Mutating a nanobody against a bacterial methyltransferase

The target, a bacterial class I SAM-dependent methyltransferase, has the sequence: MKKMDDIKEYETHLEMYLDVPKGGVGAEIGVCKGVNAVHLWHITKPSKLYLCDIWNEPKLPVRPHSAPELWYDDHEKLVGNIFTDEISSGQVELHREYGGNFLFTLENNSLDWVYIDALHDYNSVSIEIRGALPKVKRGGIIMGHDYVSHPQVWRTGVIRAVNEAIQRGKMRMIGITIQIYPSWMCEVL

The starting binder, a nanobody, has the sequence: QVQLQESGGGLVQAGGSLRLSCAASGNTSGIDIMGWYRQAPGKEREFVAGILARYTFYADSVKGRFTISRDNAKNTVYLQMNSLKPEDTAVYYCAAEDDYLREYYWGQGTQVTVSS

Predicted structure:
Amino acid sequence: MKKMDDIKEYETHLEMYLDVPKGGVGAEIGVCKGVNAVHLWHITKPSKLYLCDIWNEPKLPVRPHSAPELWYDDHEKLVGNIFTDEISSGQVELHREYGGNFLFTLENNSLDWVYIDALHDYNSVSIEIRGALPKVKRGGIIMGHDYVSHPQVWRTGVIRAVNEAIQRGKMRMIGITIQIYPSWMCEVL
Amino acid sequence: QVQLQESGGGLVQAGGSLRLSCAASGNTSGIDIMGWYRQAPGKEREFVAGILARYTFYADSVKGRFTISRDNAKNTVYLQMNSLKPEDTAVYYCAAEDDYLREYYWGQGTQVTVSS
Repeated sequence: MKKMDDIKEYETHLEMYLDVPKGGVGAEIGVCKGVNAVHLWHITKPSKLYLCDIWNEPKLPVRPHSAPELWYDDHEKLVGNIFTDEISSGQVELHREYGGNFLFTLENNSLDWVYIDALHDYNSVSIEIRGALPKVKRGGIIMGHDYVSHPQVWRTGVIRAVNEAIQRGKMRMIGITIQIYPSWMCEVL
Repeated sequence: QVQLQESGGGLVQAGGSLRLSCAASGNTSGIDIMGWYRQAPGKEREFVAGILARYTFYADSVKGRFTISRDNAKNTVYLQMNSLKPEDTAVYYCAAEDDYLREYYWGQGTQVTVSS
């Protein structure tokens, strides 16, 4: 990758979102209870936001840092309540579907950005990046979470999947956070 | 590394009002959600109300009677409880979540007792 020194380091993922173009069409793949969706909504101010999650996740592999969820047992209902007005106006859409399947339904070049944070294994992340690439406009953003490979945190395939797409010339990294679970931001080439 | 301190509980007659407060201290910069749970004697802890940025959400049993709000400058969340009923009697717990760090915090609880 010839432009490594063009990568901006951010203190937080919220600071990174400030550099995502405002007013565009965005999607979040992996929503859970909607915390990040609220941040993306308020900071990037999209004209349209797709929120895609299966919201019926099977039990995840045991993670050493997992804690019980404190809020609502039904995360899809919670997200629907949070975005009630925006869903009614058509600005926000909830899609109970796997990310790759959902992305396949979109028109090519219809998204300004995608946020990927559903499953963290290599195959899942690779499918979602491959699905997002034709849907995000050239110069648009593909970003996500958990750019980390630490055996005690959670064994993830995010680094491998992201780096392979970069190595194939499909996107280039333009941002990363210095937080313990780094967020990453790539520009579609 | 986040501490939550509730206040404002007490004894009140049915139909009355109380306002609970929960002040967060420590490394609070990453707190995304704050809110309230309650636990009545012999029952499981149940969700009451939460706030995420400007969005508020409530259990069905308290909608229209309880209002959650936040003062970001004081890192404090409030629960205004109106039209109180004896079935609202419980220990009320403040809760907070740092979603990025996957950390969850509880207060010590404050007793609310509603007499008939």

The site includes a helical face of the target bearing Val35, Val38 and His39, loops carrying Lys33, Leu70 and Trp71, and a polar and aromatic patch around His13, His145, Asp146 and Tyr181. The binder approaches with its three complementarity-determining regions (CDRs) and part of its framework. Residues are numbered sequentially along each chain, not by an antibody scheme. All structures and outcomes here come from computation, not from measured structures or affinities. Each design mutates the parent, the best binder so far, and is compared with it.

The first design changes Thr28 to Ile in CDR1, and Glu103 to Ala and Tyr104 to Val in CDR3. It underperforms badly in silico, with no reliable binding arrangement. Of the mutated residues, only Tyr104 has steady contacts in the parent, lying against the target's Ala67 and Leu70. A shorter valine may not reach as well, but the mutations cannot be judged separately.

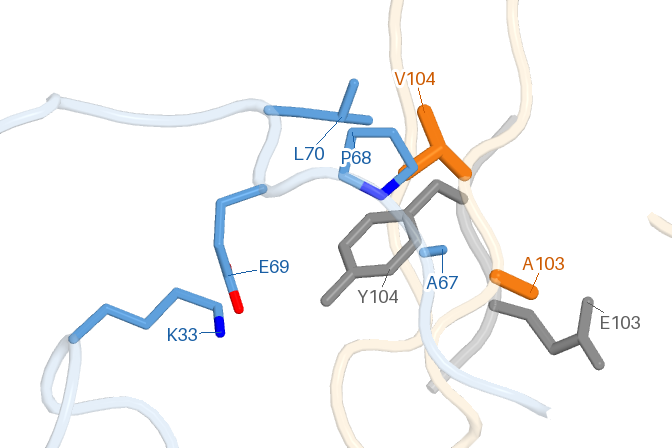
Tyr104 to Val and Glu103 to Ala, overlaid on the parent's pose near target Ala67 and Leu70, with old side chains gray, new ones orange and target residues blue. Each close-up shows one of several predicted models, with close polar atoms joined by dashes; the text counts only contacts that most of the models share.

Changing both Tyr100 and Tyr104 to Thr is predicted to diminish binding, and leaves the binder's placement uncertain. In the parent, Tyr100 of CDR3 rests against the target's His13, His145 and Gln179, and hydrogen bonds to Gln179 and the Tyr181 backbone. Threonine keeps a hydroxyl but has neither the ring nor the reach.

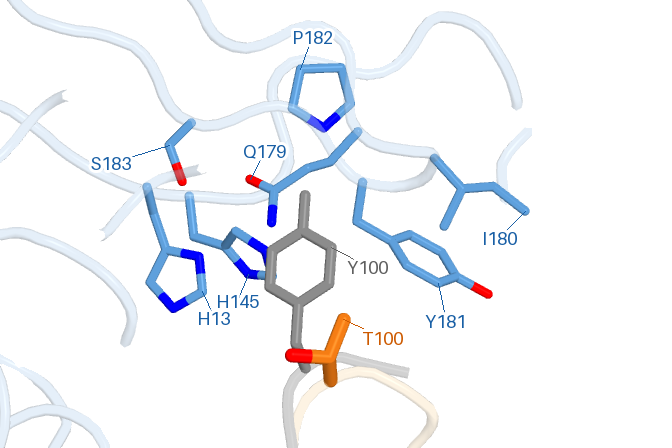
Tyr100 to Thr beside target His13, His145, Gln179 and Tyr181.

With Tyr55 to Met and Tyr104 to Leu, the design comes out far behind in the prediction. Tyr55, in CDR2, covers the target's helical Val38 and Ile82, and flexible methionine may cover them less well than a flat ring. No dependable model of the complex emerges to tell which mutation matters.

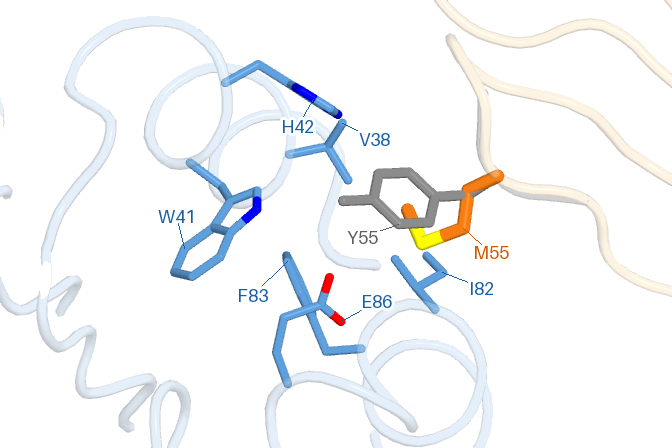
Tyr55 to Met, superimposed on the parent's pose near target Val38 and Ile82.

The next design combines Ala53 to Tyr, Arg54 to Lys and Glu97 to Met, and it finishes level with the parent in silico. Where alanine only grazes the target's Val38, Tyr53 meets Val38, His39 and His42 and hydrogen bonds to His39. Lys54, however, loses arginine's salt bridge to target Glu86. Met97 gives up a salt bridge to target Lys33 and a hydrogen bond to Trp71, lying against Leu70 instead. Gains and losses plausibly cancel, and the parent stays.

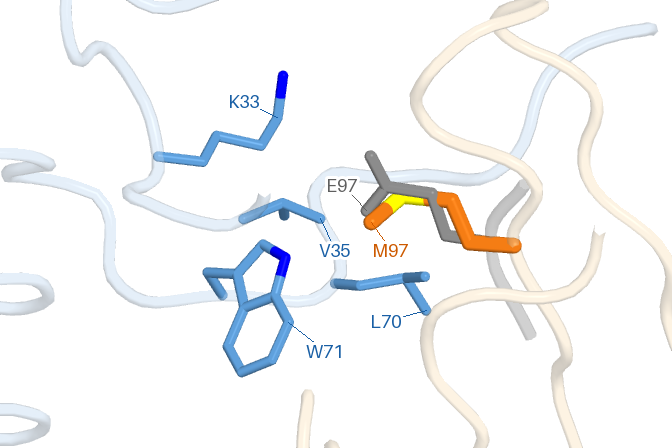
Glu97 to Met among target Lys33, Leu70 and Trp71.

Tyr100 to Thr with Tyr104 to Asn comes out behind in the prediction, without a well-defined complex. Small polar side chains again replace both rings, probably leaving the target's His145 and Leu70 less covered.

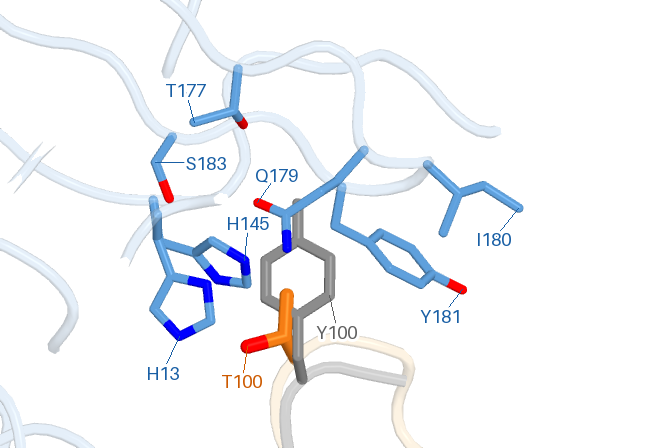
Tyr100 to Thr with target His13, His145 and Gln179.

Pairing Ile33 to Pro with Tyr100 to Thr is predicted to diminish binding greatly, and the binder finds no convincing position. The parent's Ile33, in CDR1, nestles among the target's Lys33, Val35 and Trp71. Proline shortens that hydrophobic contact and constrains the backbone, which may compound the loss of the Tyr100 ring.

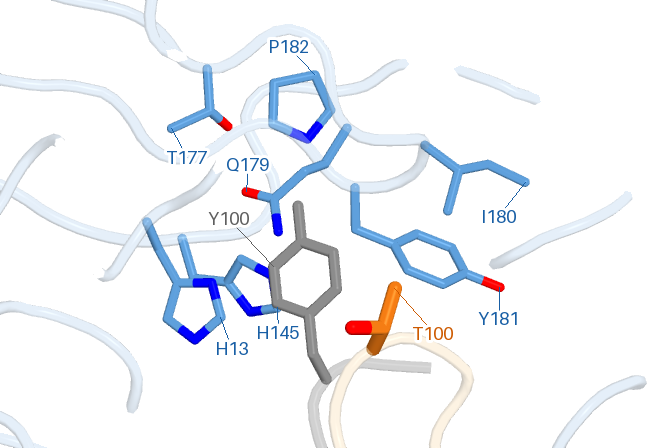
Tyr100 to Thr, laid over the parent's pose near target His13, His145 and Tyr181.

A design carrying Arg54 to Lys, Arg102 to Gly and Tyr104 to Val underperforms by a wide margin in silico. The parent's Arg102 forms a salt bridge with target Asp146, which glycine cannot do, and glycine may also loosen CDR3. The binder's contacts with target Glu86 and Leu70 are at risk too, but the model is too uncertain to apportion the damage.

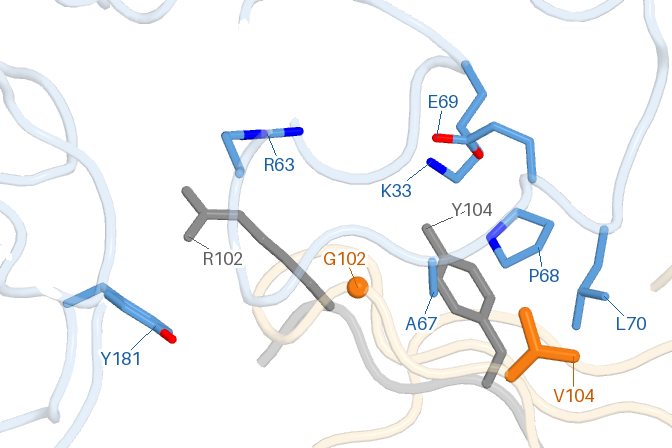
Arg102 to Gly and Tyr104 to Val, placed on the parent's pose near target Arg63, Leu70 and Tyr181.

Arg54 to Lys together with Arg102 to Tyr is predicted to boost binding. Lys54 merely brushes the target's His42, and both arginine salt bridges are gone. Tyr102, though, hydrogen bonds to target Asp146 and fits against Arg63, Pro64, His145 and Tyr181. Tyrosine can satisfy the carboxylate while stacking with its neighbors, making it the likelier source of the gain, although it is not tested alone. This design becomes the parent.

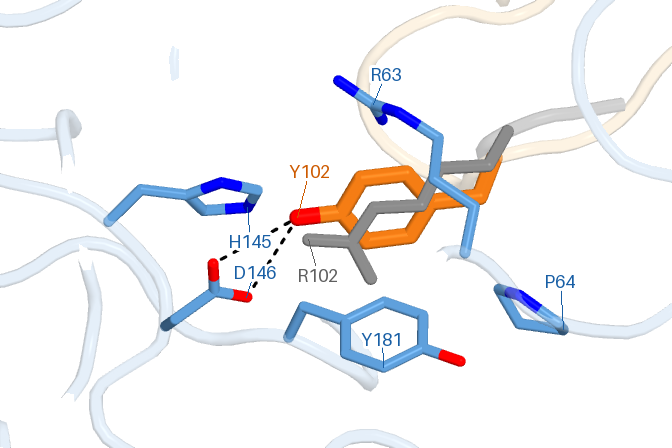
Arg102 to Tyr amid target Arg63, Pro64, His145, Asp146 and Tyr181.

Mutating Ile33 to Phe and Tyr102 to Gly puts the design far behind in the prediction, with no trustworthy placement. Glycine removes the ring and hydroxyl that engage the target's Asp146 patch, while phenylalanine may be too bulky between target Val35 and Trp71.

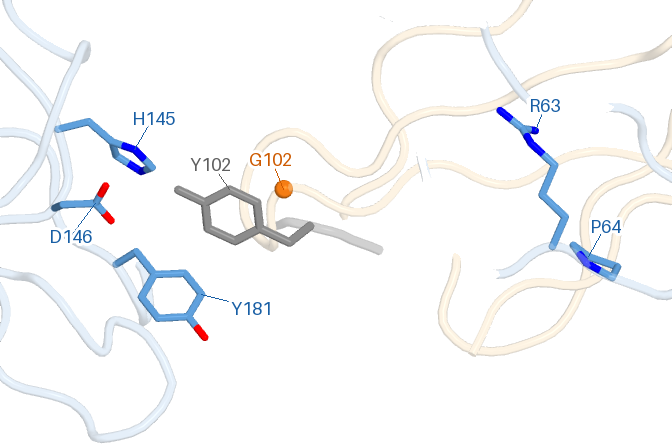
Tyr102 to Gly near target His145, Asp146 and Tyr181.

Asp32 to Asn, Tyr100 to Lys and Tyr102 to Phe together underperform severely in silico, and the complex is poorly defined. Asparagine removes the charge from a residue that hydrogen bonds to target His39. Lysine replaces a ring whose hydrogen bonds now extend to target Thr177 and Ser183, and phenylalanine lacks the hydroxyl for Asp146. Any of these could contribute.

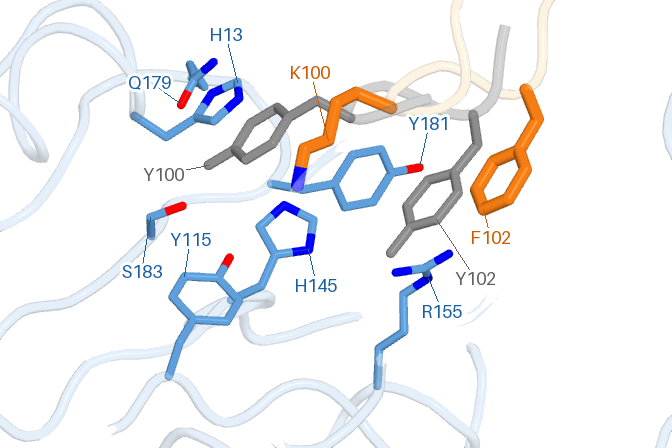
Tyr100 to Lys and Tyr102 to Phe near target His13, His145 and Tyr181.

Changing Asp99 to Tyr, Leu101 to Arg and Tyr102 to Arg leaves predicted binding about the same. Tyr99 trades a salt bridge with target Lys33 for packing against it, and keeps contact with Val35. Arg101 has less contact with target Tyr181 than leucine does, while Arg102 touches that ring and restores the Asp146 salt bridge. The binder's Tyr100 exchanges hydrogen bonds to target Thr177 and Gln179 for one to Asn36. These trades appear to balance, and the parent is retained.

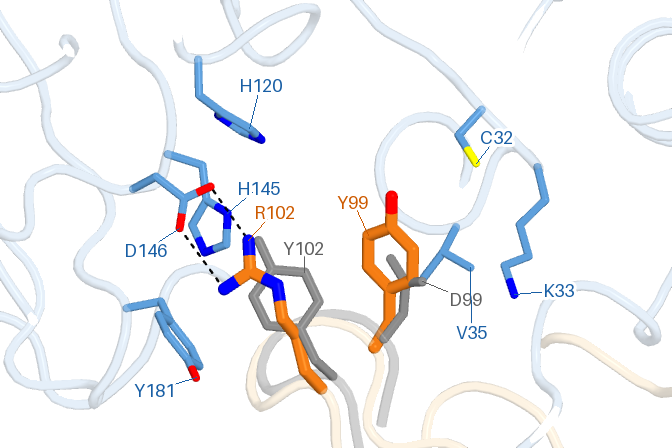
Tyr102 to Arg and Asp99 to Tyr with target Lys33, Val35, Asp146 and Tyr181.

The combination of Asp32 to Val, Ile33 to Thr and Glu97 to Lys is predicted to diminish binding sharply and yields no credible complex. Lys97 would set a positive charge beside the target's Lys33, where glutamate forms a salt bridge. In addition, valine cannot hydrogen bond to target His39, and threonine offers less hydrophobic surface to Val35 and Trp71.

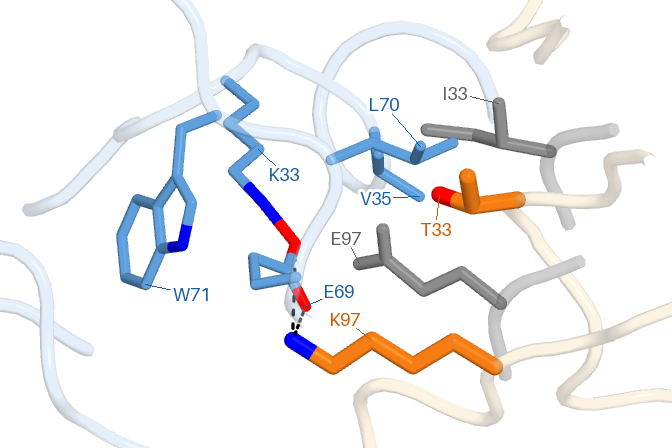
Glu97 to Lys and Ile33 to Thr beside target Lys33, Val35 and Trp71.

Ala53 to Met with Tyr104 to Leu outperforms the parent in silico. Methionine extends across the target's Val38 and His42, a surface alanine scarcely reaches. Leu104 only skims target Pro68 and Trp71, whereas tyrosine in this parent lies against Ala67 and Pro68. The binder's Tyr102 also gains a hydrogen bond to target His145. Both mutations are carried forward. Evidently position 104 can do without a ring here, which casts suspicion on Tyr55 to Met in the earlier design with Leu104.

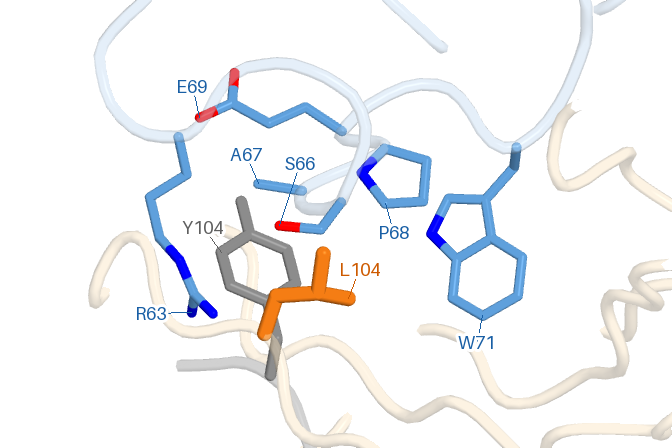
Tyr104 to Leu near target Ala67, Pro68 and Trp71.

With Tyr58 to Met, Asp98 to Phe and Asp99 to Tyr, the design comes out ahead in the prediction and becomes the parent. Neither Met58 nor Phe98 steadily touches the target, so contacts do not explain their roles. Tyr99 again replaces the salt bridge by lying along target Lys33 and Val35, whose aliphatic carbons suit a ring. The binder's Tyr100 again gains target Asn36, and its Phe57 reaches target Ile82. Hydrogen bonds from binder Asp32 and Tyr37 to target His39 and Leu70, respectively, are lost, so the gain may reflect a broader resettling.

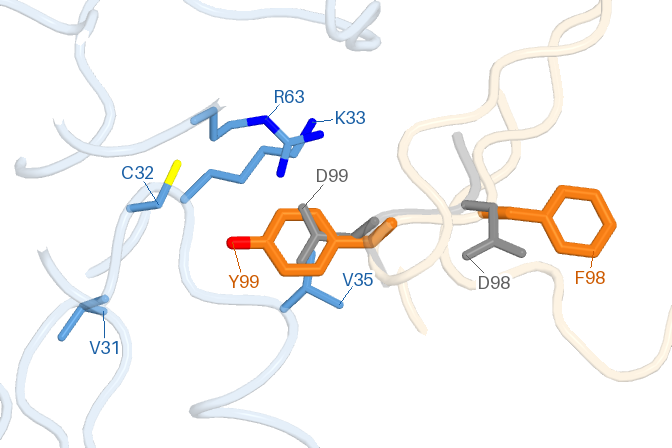
Asp99 to Tyr and Asp98 to Phe near target Lys33, Val35 and Arg63.

Returning Met58 to Tyr and changing Leu104 to Val makes no appreciable difference in silico. Tyr58 lightly touches target Tyr72, and Val104 contacts target Leu70 in place of Pro68. Both positions seem tolerant in this setting, so the earlier losses with Val104 may owe more to the accompanying mutations. The parent is unchanged.

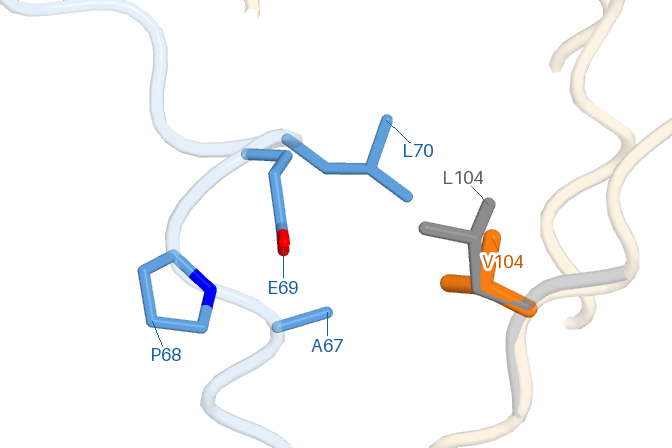
Leu104 to Val alongside target Pro68 and Leu70.

Leu52 to Glu with Glu97 to Gln falls far behind in the prediction, and the binder's position becomes unreliable. Leu52 sits against the target's Val35 and Val38, where burying a carboxylate would be costly. Glutamine also cannot keep the salt bridge to target Lys33, although the level design with Met97 suggests that this loss can be offset.

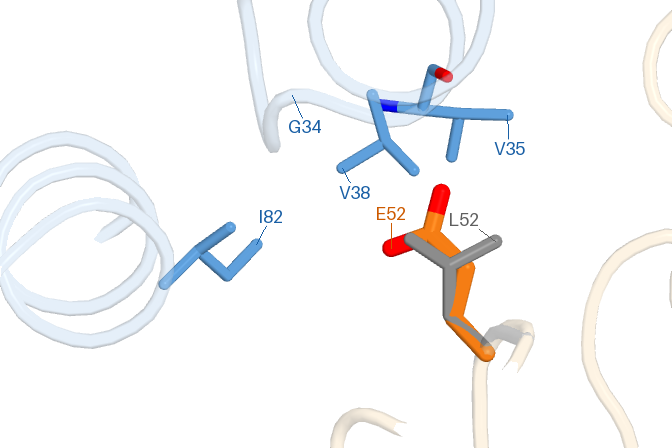
Leu52 to Glu, overlaid on the parent's pose near target Val35 and Val38.

A design with Ile33 to Gln, Tyr100 to Ser and Leu104 to Phe underperforms heavily in silico, and the binder shifts on the target. Gln33 barely reaches target Lys33 and Val35 and loses Trp71. Ser100 hydrogen bonds to target His13 and, through its own backbone, to His145, but forfeits the ring's packing and the hydrogen bonds to Asn36 and His39. Phe104 leaves target Pro68 and just brushes His65. The new polar contacts apparently do not repay the lost packing.

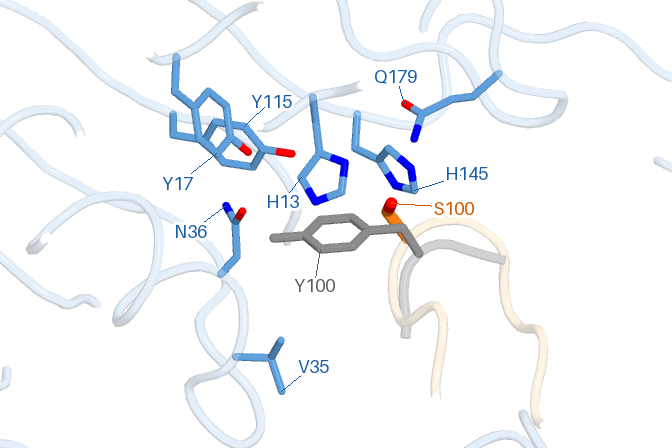
Tyr100 to Ser among target His13, Asn36 and His145.

The best design is therefore the standing parent, with Met53, Lys54, Met58, Phe98, Tyr99, Tyr102 and Leu104. It comes out far ahead of the starting binder in the prediction, though its modelled interface is only moderately confident.

Its sequence is: QVQLQESGGGLVQAGGSLRLSCAASGNTSGIDIMGWYRQAPGKEREFVAGILMKYTFMADSVKGRFTISRDNAKNTVYLQMNSLKPEDTAVYYCAAEFYYLYELYWGQGTQVTVSS

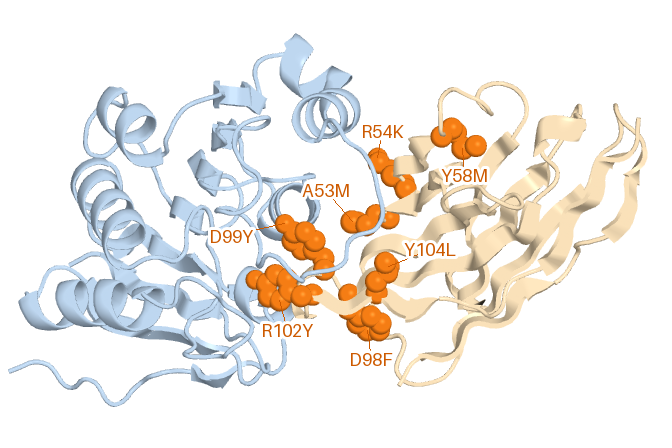
The final complex, with the target pale blue, the binder pale orange and side chains that differ from the start as orange spheres.

The predictions favor a binder that covers the target's Val35, Val38 and Ile82 region with hydrophobic and aromatic side chains: Ile33, Leu52, Tyr55, Phe57 and something larger than alanine at 53. In CDR3 they favor Glu97 opposite target Lys33, and tyrosines that pack at 99 and both pack and hydrogen bond at 100 and 102, the last toward target Asp146. Binder positions 58 and 104 allow some variation, and the original salt bridges from 54, 99 and 102 appear dispensable.

Because mutations always come in groups, the cautions are inferences. The predictions argue against replacing Ile33 or Tyr100, since every design that does so falls behind, and against glycine at 102, a buried charge at 52 or a positive charge at 97. Above all, they favor side chains that fill this surface while satisfying its polar groups.